# Substitutions in a minibinder against a Lacticaseibacillus acetyltransferase

The target is ribosomal-protein-alanine acetyltransferase from Lacticaseibacillus.

Target sequence: MMFMLRKFRSWFERTTPDELQFKPRTINVRNKEYLLRRMTEADVDAALAIERRIYHDTPWDRYAFFSELRKVRHSLYLAVEDAGQMVALIGTWFTMNEAHVTNIAVDPAYQHMGLGRFLMQFMIGRAIDYGSQKITLEVRTNNEIAKRLYHSLGFQDGRIKKGYYVSNHDDALDMYRELP

Starting binder: MSEEKIKELKKAFKAFERNQKEIIEDAKTSPGINKEAAFRFMVQLMEEELKEFIEFVKEILKS

Backbone model:
């Protein structure tokens, strides 16, 4: 009873597979400590508030966050806390072919403090450990800061998707990185 | 075929059907801005689960 039995266990149990388990831990980012933990439904209002501060609307609504947090068999959603306050989040879907970053948001008060880079590097590491062949995301074509970050992390440009974002019809750039 | 193997196969089919339905539902409830990625993941997860199911059935039939 080998690799395949562990995979089959998640089939019967309908639980988070071992590869996506996560225990809360302290992280240090540019000489500041944060708590990194699983995002839960209790965080959804804080996540929406962060997104409103970034985008002046919310690309995800409350339903979208609740829906994503229930997908425990193939996703990982993490929250970053400073002194009990949620200040950032990242979410990723996983298959053996691809890890797809579905959402990453850092409160504007905490931007430029290395959190975005840390969270992306963390999920790249999780995708490698999961065995995904690549990691992927979409970014607004006019988001030069995010594109520079992703290029510095080894992401390459893919296809441009016209009118991808429903709220304002902004174009998306697909970005990807092949994994070892 | 033994009754134990038949019982295991029934359990595996039931779990496979449930997991396939769950993958489809997860793709349908994804955020609208990620519909292409959700569809891609639905296909990838369904293929991955099908391969694992086939291997599990083969193991039951061998034992």
């Amino acid at each position: 009873m080998m690799f395949m039995l562990r995979k089959f266990r998640s089939w019967f149990e309908r639980t988070t597979p071992d590869e996506l388990q996560f225990k809360p831990r302290t992280i240090n980012v540019r000489n500041k400590e944060y708590l990194l933990r699983r995002m839960t439904e209790a965080d959804v209002d804080a996540a929406l508030a962060i997104e409103r501060r970034i985008y002046h609307d919310t690309p995800w609504d409350r339903y979208a966050f609740f829906s994503e947090l229930r997908k425990v068999r193939h996703s990982l959603y993490l929250a970053v806390e400073d002194a009990g306050q949620m200040v950032a989040l990242i979410g990723t879907w996983f298959t053996m072919n691809e890890a797809h970053v579905t959402n990453i948001a850092v409160d504007p008060a905490y931007q430029h403090m290395g959190l975005g880079r840390f969270l992306m590097q963390f999920m790249i590491g999780r995708a490698i450990d999961y065995g995904s062949q690549k990691i992927t995301l979409e970014v607004r074509t006019n988001n030069e800061i995010a594109k520079r970050l992703y290029h510095s992390l080894g992401f390459q440009d893919g296809r441009i998707k016209k009118g991808y974002y429903v709220s304002n019809h902004d174009d998306a750039l697909d970005m990807y990185r092949e994994l070892p | 075929m033994s009754e134990e193997k038949i019982k295991e196969l029934k359990k595996a089919f039931k779990a496979f059907e449930r997991n396939q339905k769950e993958i489809i539902e997860d793709a349908k409830t994804s955020p609208g801005i990620n519909k292409e990625a959700a569809f891609r993941f639905m296909v990838q997860l369904m293929e991955e689960e099908l391969k694992e199911f086939i291997e599990f059935v083969k193991e039951i039939l061998k034992s």

Every structure and binding effect described here is predicted by computation, not measured.

## K11R

Binder K11, in the first helix, only grazes target F12. What does arginine do here?

Prediction: Affinity is essentially unchanged. R11 rests against F12, but the closer contact brings no apparent benefit. The starting binder remains the parent sequence.

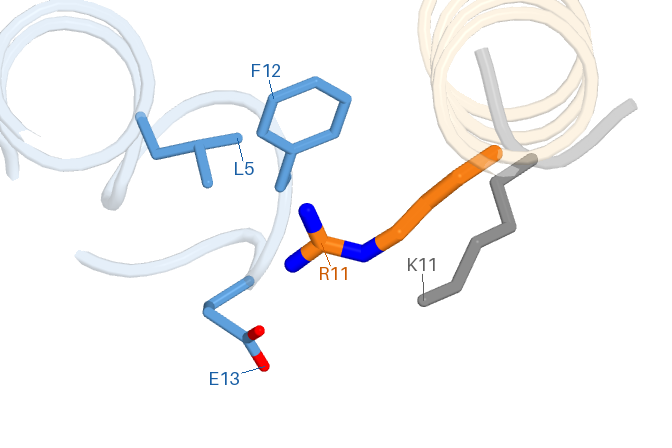
K11R near target L5, F12 and E13, with the old side chain gray, the new one orange and target residues blue. These views use one predicted model apiece and draw its polar contacts as dashes; the description keeps to bonds found in a majority of the models.

## Q44L

In the second helix, binder Q44 hydrogen bonds to target T95 and E98 and lies against T95 and N97. How does leucine compare?

Prediction: The complex is about equally stable, so Q44 stays. L44 keeps the packing without the hydrogen bonds, which suggests they are dispensable.

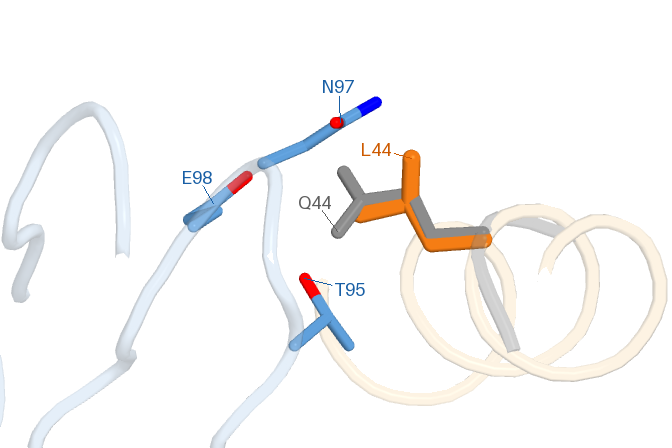
Q44L with target T95, N97 and E98.

## R40Q

Binder R40, a turn earlier, leans on target E98 and forms a salt bridge with it. Can neutral glutamine stand in?

Prediction: Affinity falls, and R40 is retained. Q40 finds no lasting partner on the target. Reaching and pairing with E98 probably takes a long, positive side chain.

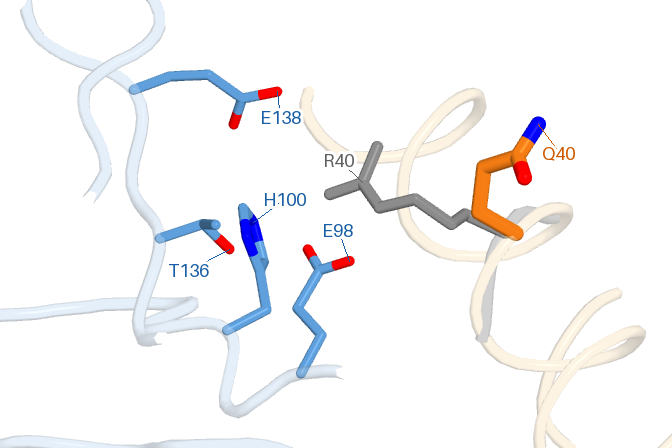
R40Q near target E98, H100, T136 and E138.

## D26L

Binder D26, in the first helix, sits against target K71 and H74, hydrogen bonding to H74 and, through its backbone, to K71. What follows from a leucine?

Prediction: The substitution destabilizes the complex and is dropped. L26 touches target K71 and W93, but both hydrogen bonds disappear, as does the backbone bond from binder T29 to target S67. A small, acidic residue likely fits better beside the lysine and histidine.

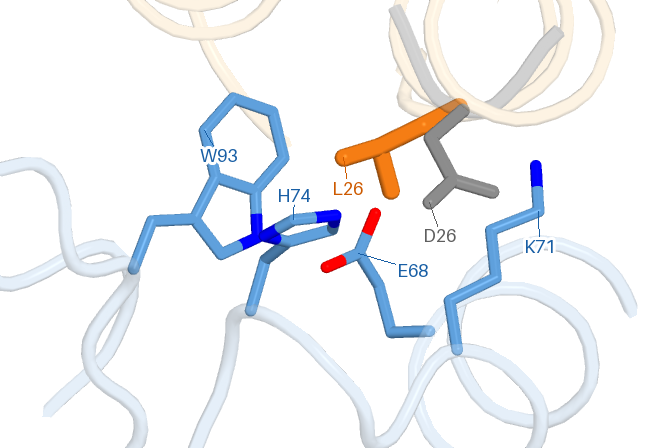
D26L among target E68, K71, H74 and W93.

## K11H

The parent sequence still has K11 at the edge of target F12. Does a histidine ring make a difference?

Prediction: Affinity holds level, and K11 stays. H11 meets F12 much as arginine does, so this position seems tolerant.

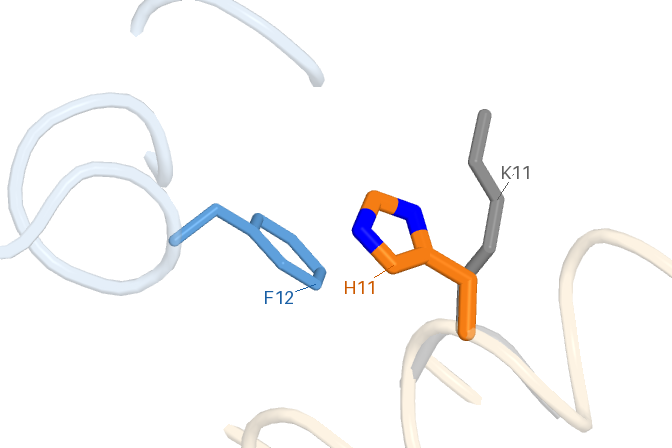
K11H beside target F12.

## A37R, E48I and E49Y

This design changes the binder's second helix. A37 touches target H100, and E48 lies against target M96 and hydrogen bonds to its backbone. E49 packs and hydrogen bonds with target W11 and forms a salt bridge with target R73. How does the combination fare?

Prediction: Affinity drops, and none of the substitutions is kept. R37 gains salt bridges to target E98, E138 and D174, yet comes close to the positive K161. I48 loses the hydrogen bond, while Y49 trades its polar contacts for packing on target K7, F8 and W11. No single substitution can be blamed, but new salt bridges evidently do not guarantee a predicted gain.

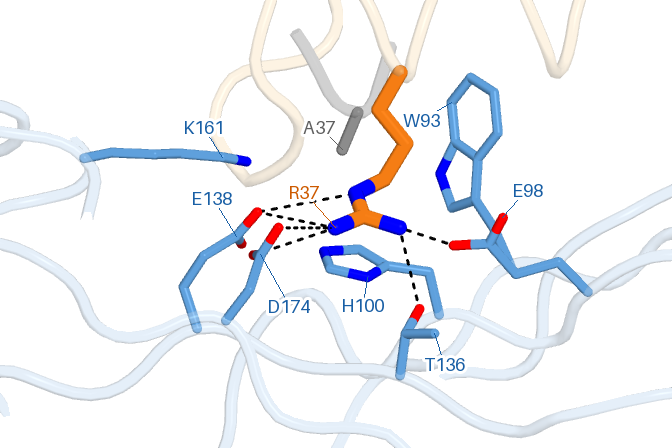
A37R amid target E98, H100, E138, K161 and D174.

## A38L

Binder A38, in the second helix, rests on target W93. What happens with a larger hydrophobic residue?

Prediction: Stability hardly moves, so alanine stays. L38 also meets W93, while contacts shift around binder residues 29 to 31. The extra bulk appears to be accommodated without reward.

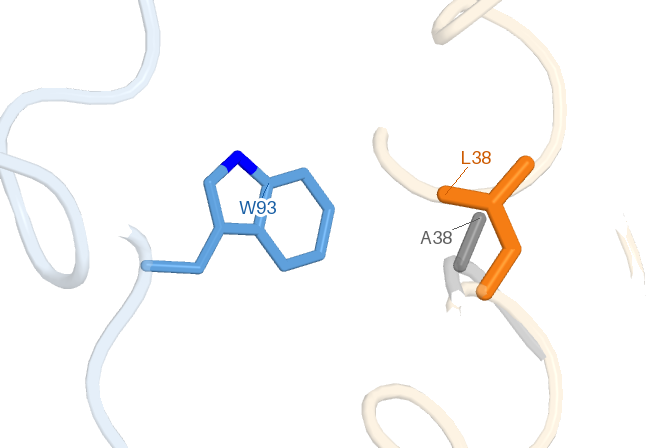
A38L against target W93.

## E48I

Binder E48 contacts target M96 and hydrogen bonds to its backbone. What does isoleucine do on its own?

Prediction: Affinity is much the same, and the parent sequence stands. I48 settles against target T95 instead. The M96 bond seems optional, and E48I alone does not account for the predicted loss in the triple substitution.

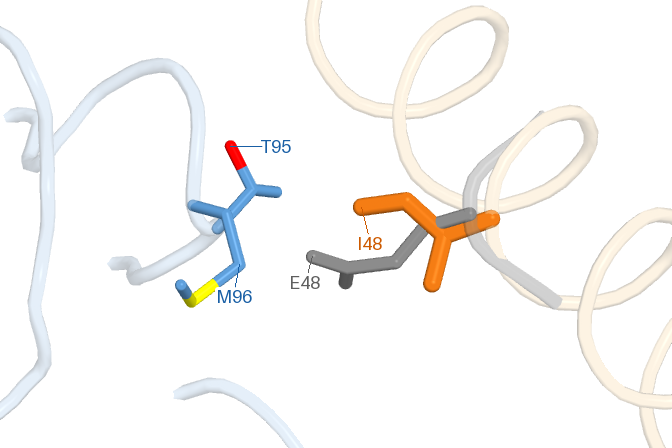
E48I with target T95 and M96.

## E49I

Binder E49 links to target W11 by packing and a hydrogen bond, and to target R73 by a salt bridge. What if it becomes isoleucine?

Prediction: The complex is neither stabilized nor destabilized appreciably, and E49 remains. I49 keeps only the W11 packing. Burying charged groups costs them their water, which may explain why the polar contacts seem worth so little.

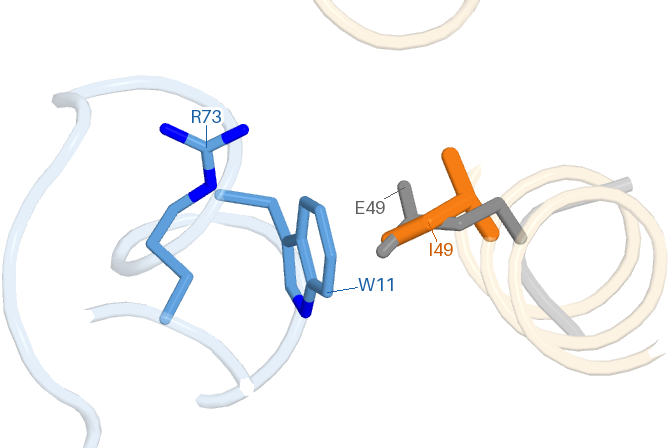
E49I near target W11 and R73.

## R18E, A38V and E52A

Binder R18 hydrogen bonds to the backbone of target W11 and sits against the like-charged R14. Binder A38 touches target W93, and binder E52 touches target K7 and hydrogen bonds to W11. What is the joint effect of replacing them?

Prediction: Affinity stays about where it was, and the set is not adopted. E18 and V38 merely brush R14 and W93, respectively, while A52 meets target F8. Relief from charge repulsion might offset the lost hydrogen bonds, but the effects cannot be separated.

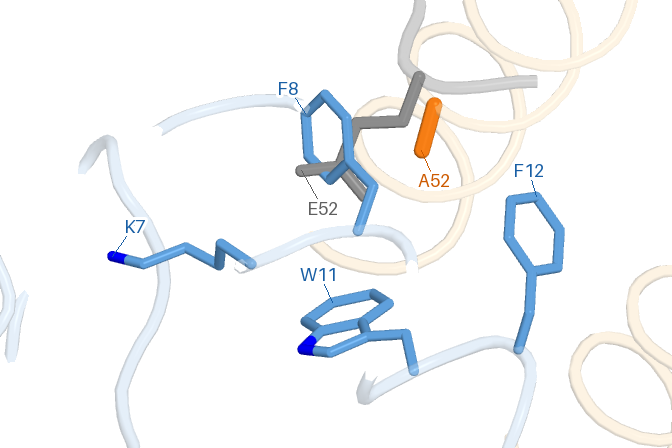
E52A near target K7, F8, W11 and F12.

## E52K

Binder E52, late in the second helix, lies against target K7 and hydrogen bonds to target W11. What does reversing its charge do?

Prediction: Affinity rises, and this design becomes the parent sequence. K52 only skims target F8 and W11, so its own contacts do not explain the result. Farther away, binder N34 gains hydrogen bonds to target W60 and the T102 backbone, but these also appear with Q44L, which brings no predicted gain.

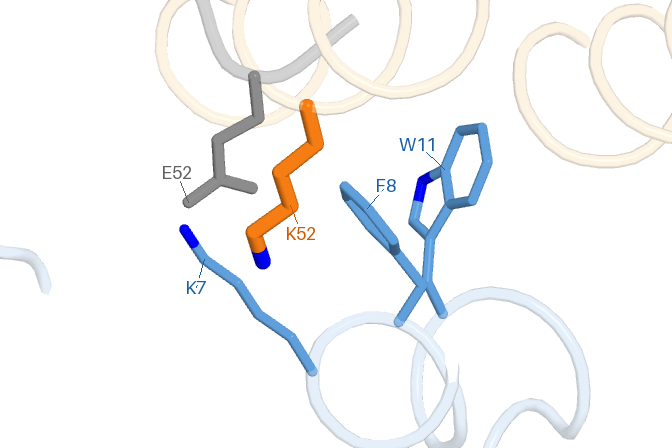
E52K near target K7, F8 and W11.

## N19D, E48P and F53A

In the new parent sequence, binder N19 hydrogen bonds to the backbone of target W11, and binder F53 packs against that tryptophan. Binder E48 contacts target T95 and M96. How do aspartate at 19, proline at 48 and alanine at 53 fare together?

Prediction: The complex is strongly destabilized, and the design is discarded. The binder has no reliable modelled placement, so new contacts cannot be assigned. Proline may disrupt the second helix and alanine removes an aromatic partner for W11, but neither is tested alone.

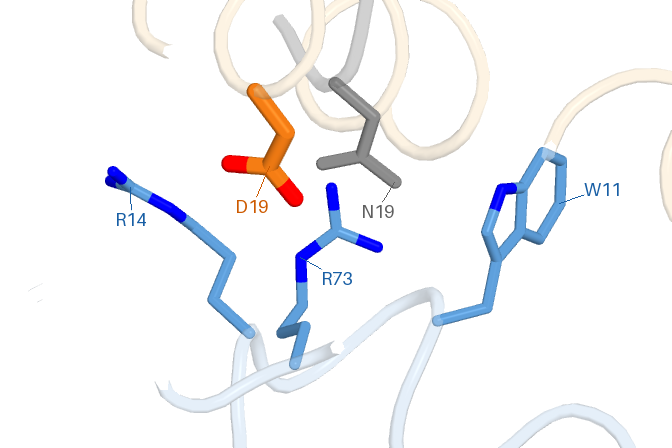
N19D laid onto the pose of the parent sequence, near target W11, R14 and R73.

## F41I

Binder F41, in the second helix, spreads over target W93, F94, T95, E98, A99 and H100, mostly strand residues. How does the smaller, branched isoleucine do?

Prediction: The substitution stabilizes the complex and joins the parent sequence. I41 touches just W93, T95 and E98, while binder F56 and I60 now reach target M4. A compact side chain may let the helix seat better, even with a smaller local footprint.

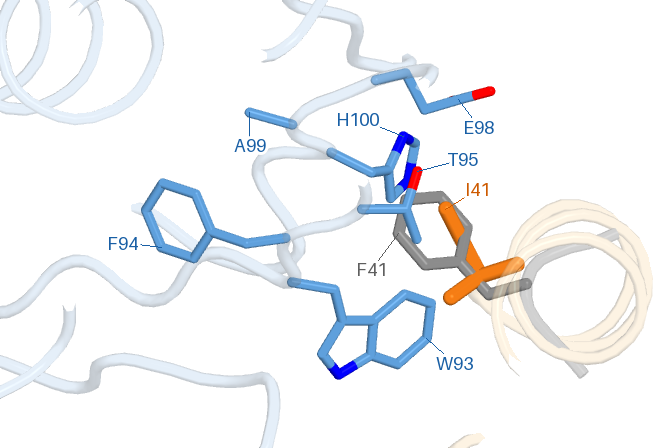
F41I over target W93, F94, T95, E98, A99 and H100.

## D26Y, T29Y and R40D

Binder D26 contacts target K71 and H74. Binder T29 touches target Y63 and hydrogen bonds to target S67, and binder R40 pairs with target E98. What do two tyrosines and an aspartate bring?

Prediction: Affinity falls sharply, and the parent sequence is unchanged. Y26 preserves the aspartate's contacts, but Y29 loses the S67 bonds and binder P31 leaves target W60 and E68. D40 has no stable partner and puts a negative charge near E98. Losing that salt bridge probably contributes, given R40Q, though the tyrosines may share responsibility.

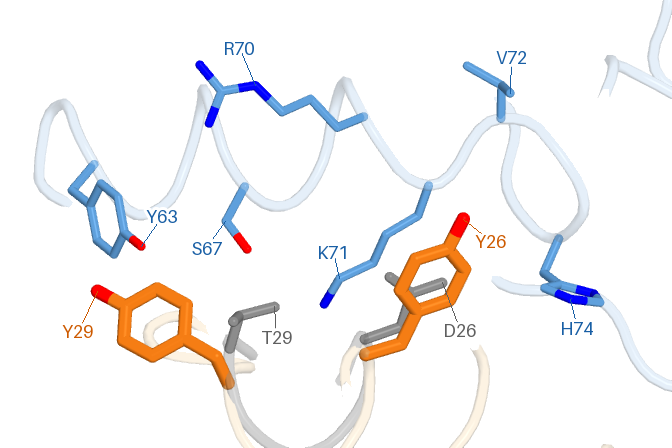
D26Y and T29Y near target Y63, S67, K71 and H74.

## E8L, E36D and E49N

Binder E8 touches target M1. Binder E36 forms salt bridges with target R159 and K161 but lies near the acidic E138 and D174. Binder E49 still engages target W11 and R73. What comes of changing all three?

Prediction: Affinity rises, and all three are carried forward. L8 has no persistent target contact. D36 keeps the K161 bridge and meets Y164, leaving R159 and D174 behind while remaining near E138. N49 retains only its hydrogen bond to W11. The shorter aspartate may suit this mixed-charge patch, but the credit belongs to the set.

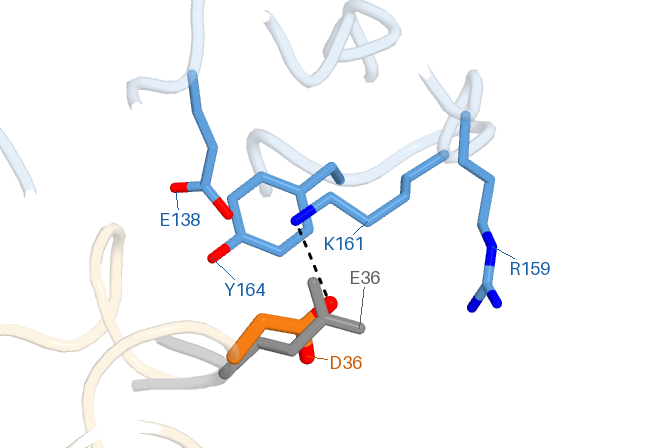
E36D among target E138, R159, K161 and Y164.

## The resulting binder

The best design carries E8L, E36D, F41I, E49N and E52K. Its predicted affinity is far above that of the starting binder, and its interface is modelled with confidence.

Final sequence: MSEEKIKLLKKAFKAFERNQKEIIEDAKTSPGINKDAAFRIMVQLMEENLKKFIEFVKEILKS

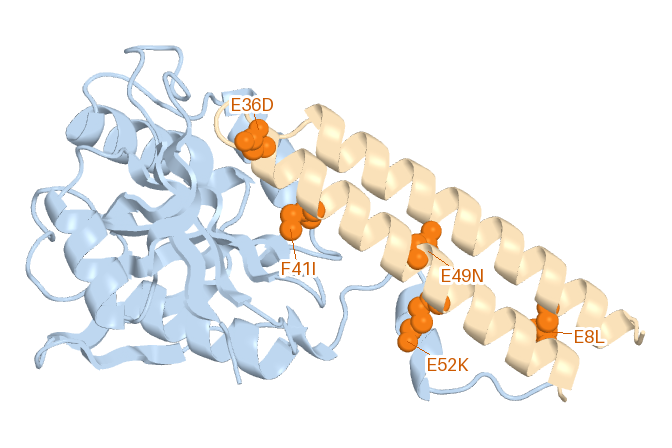
The final complex, with the target pale blue, the binder pale orange and side chains that differ from the start as orange spheres.

## What this target wants

Along the target's strands, the predictions favor a long, positive side chain at binder position 40 to pair with target E98, and isoleucine over phenylalanine at 41, against target W93 and T95. They also favor keeping the small, polar D26 and T29 beside target K71, H74 and S67. The binder's loop adds P31, I33 and N34 around target W60, though these are never varied.

The target's N-terminal F8, W11 and F12 are covered by binder residues including A15, K52, F53 and F56. Lysine is preferred to glutamate at 52, for unclear reasons, while L8, D36 and N49 are supported only as a group. Binder positions 11, 38, 44 and 48 tolerate the single substitutions tried.

The predictions argue against removing the positive charge at 40 or placing leucine at 26. With less certainty, because the evidence comes from combinations, they also discourage tyrosines at 26 and 29, arginine at 37, tyrosine at 49, aspartate at 19, proline at 48 and alanine at 53.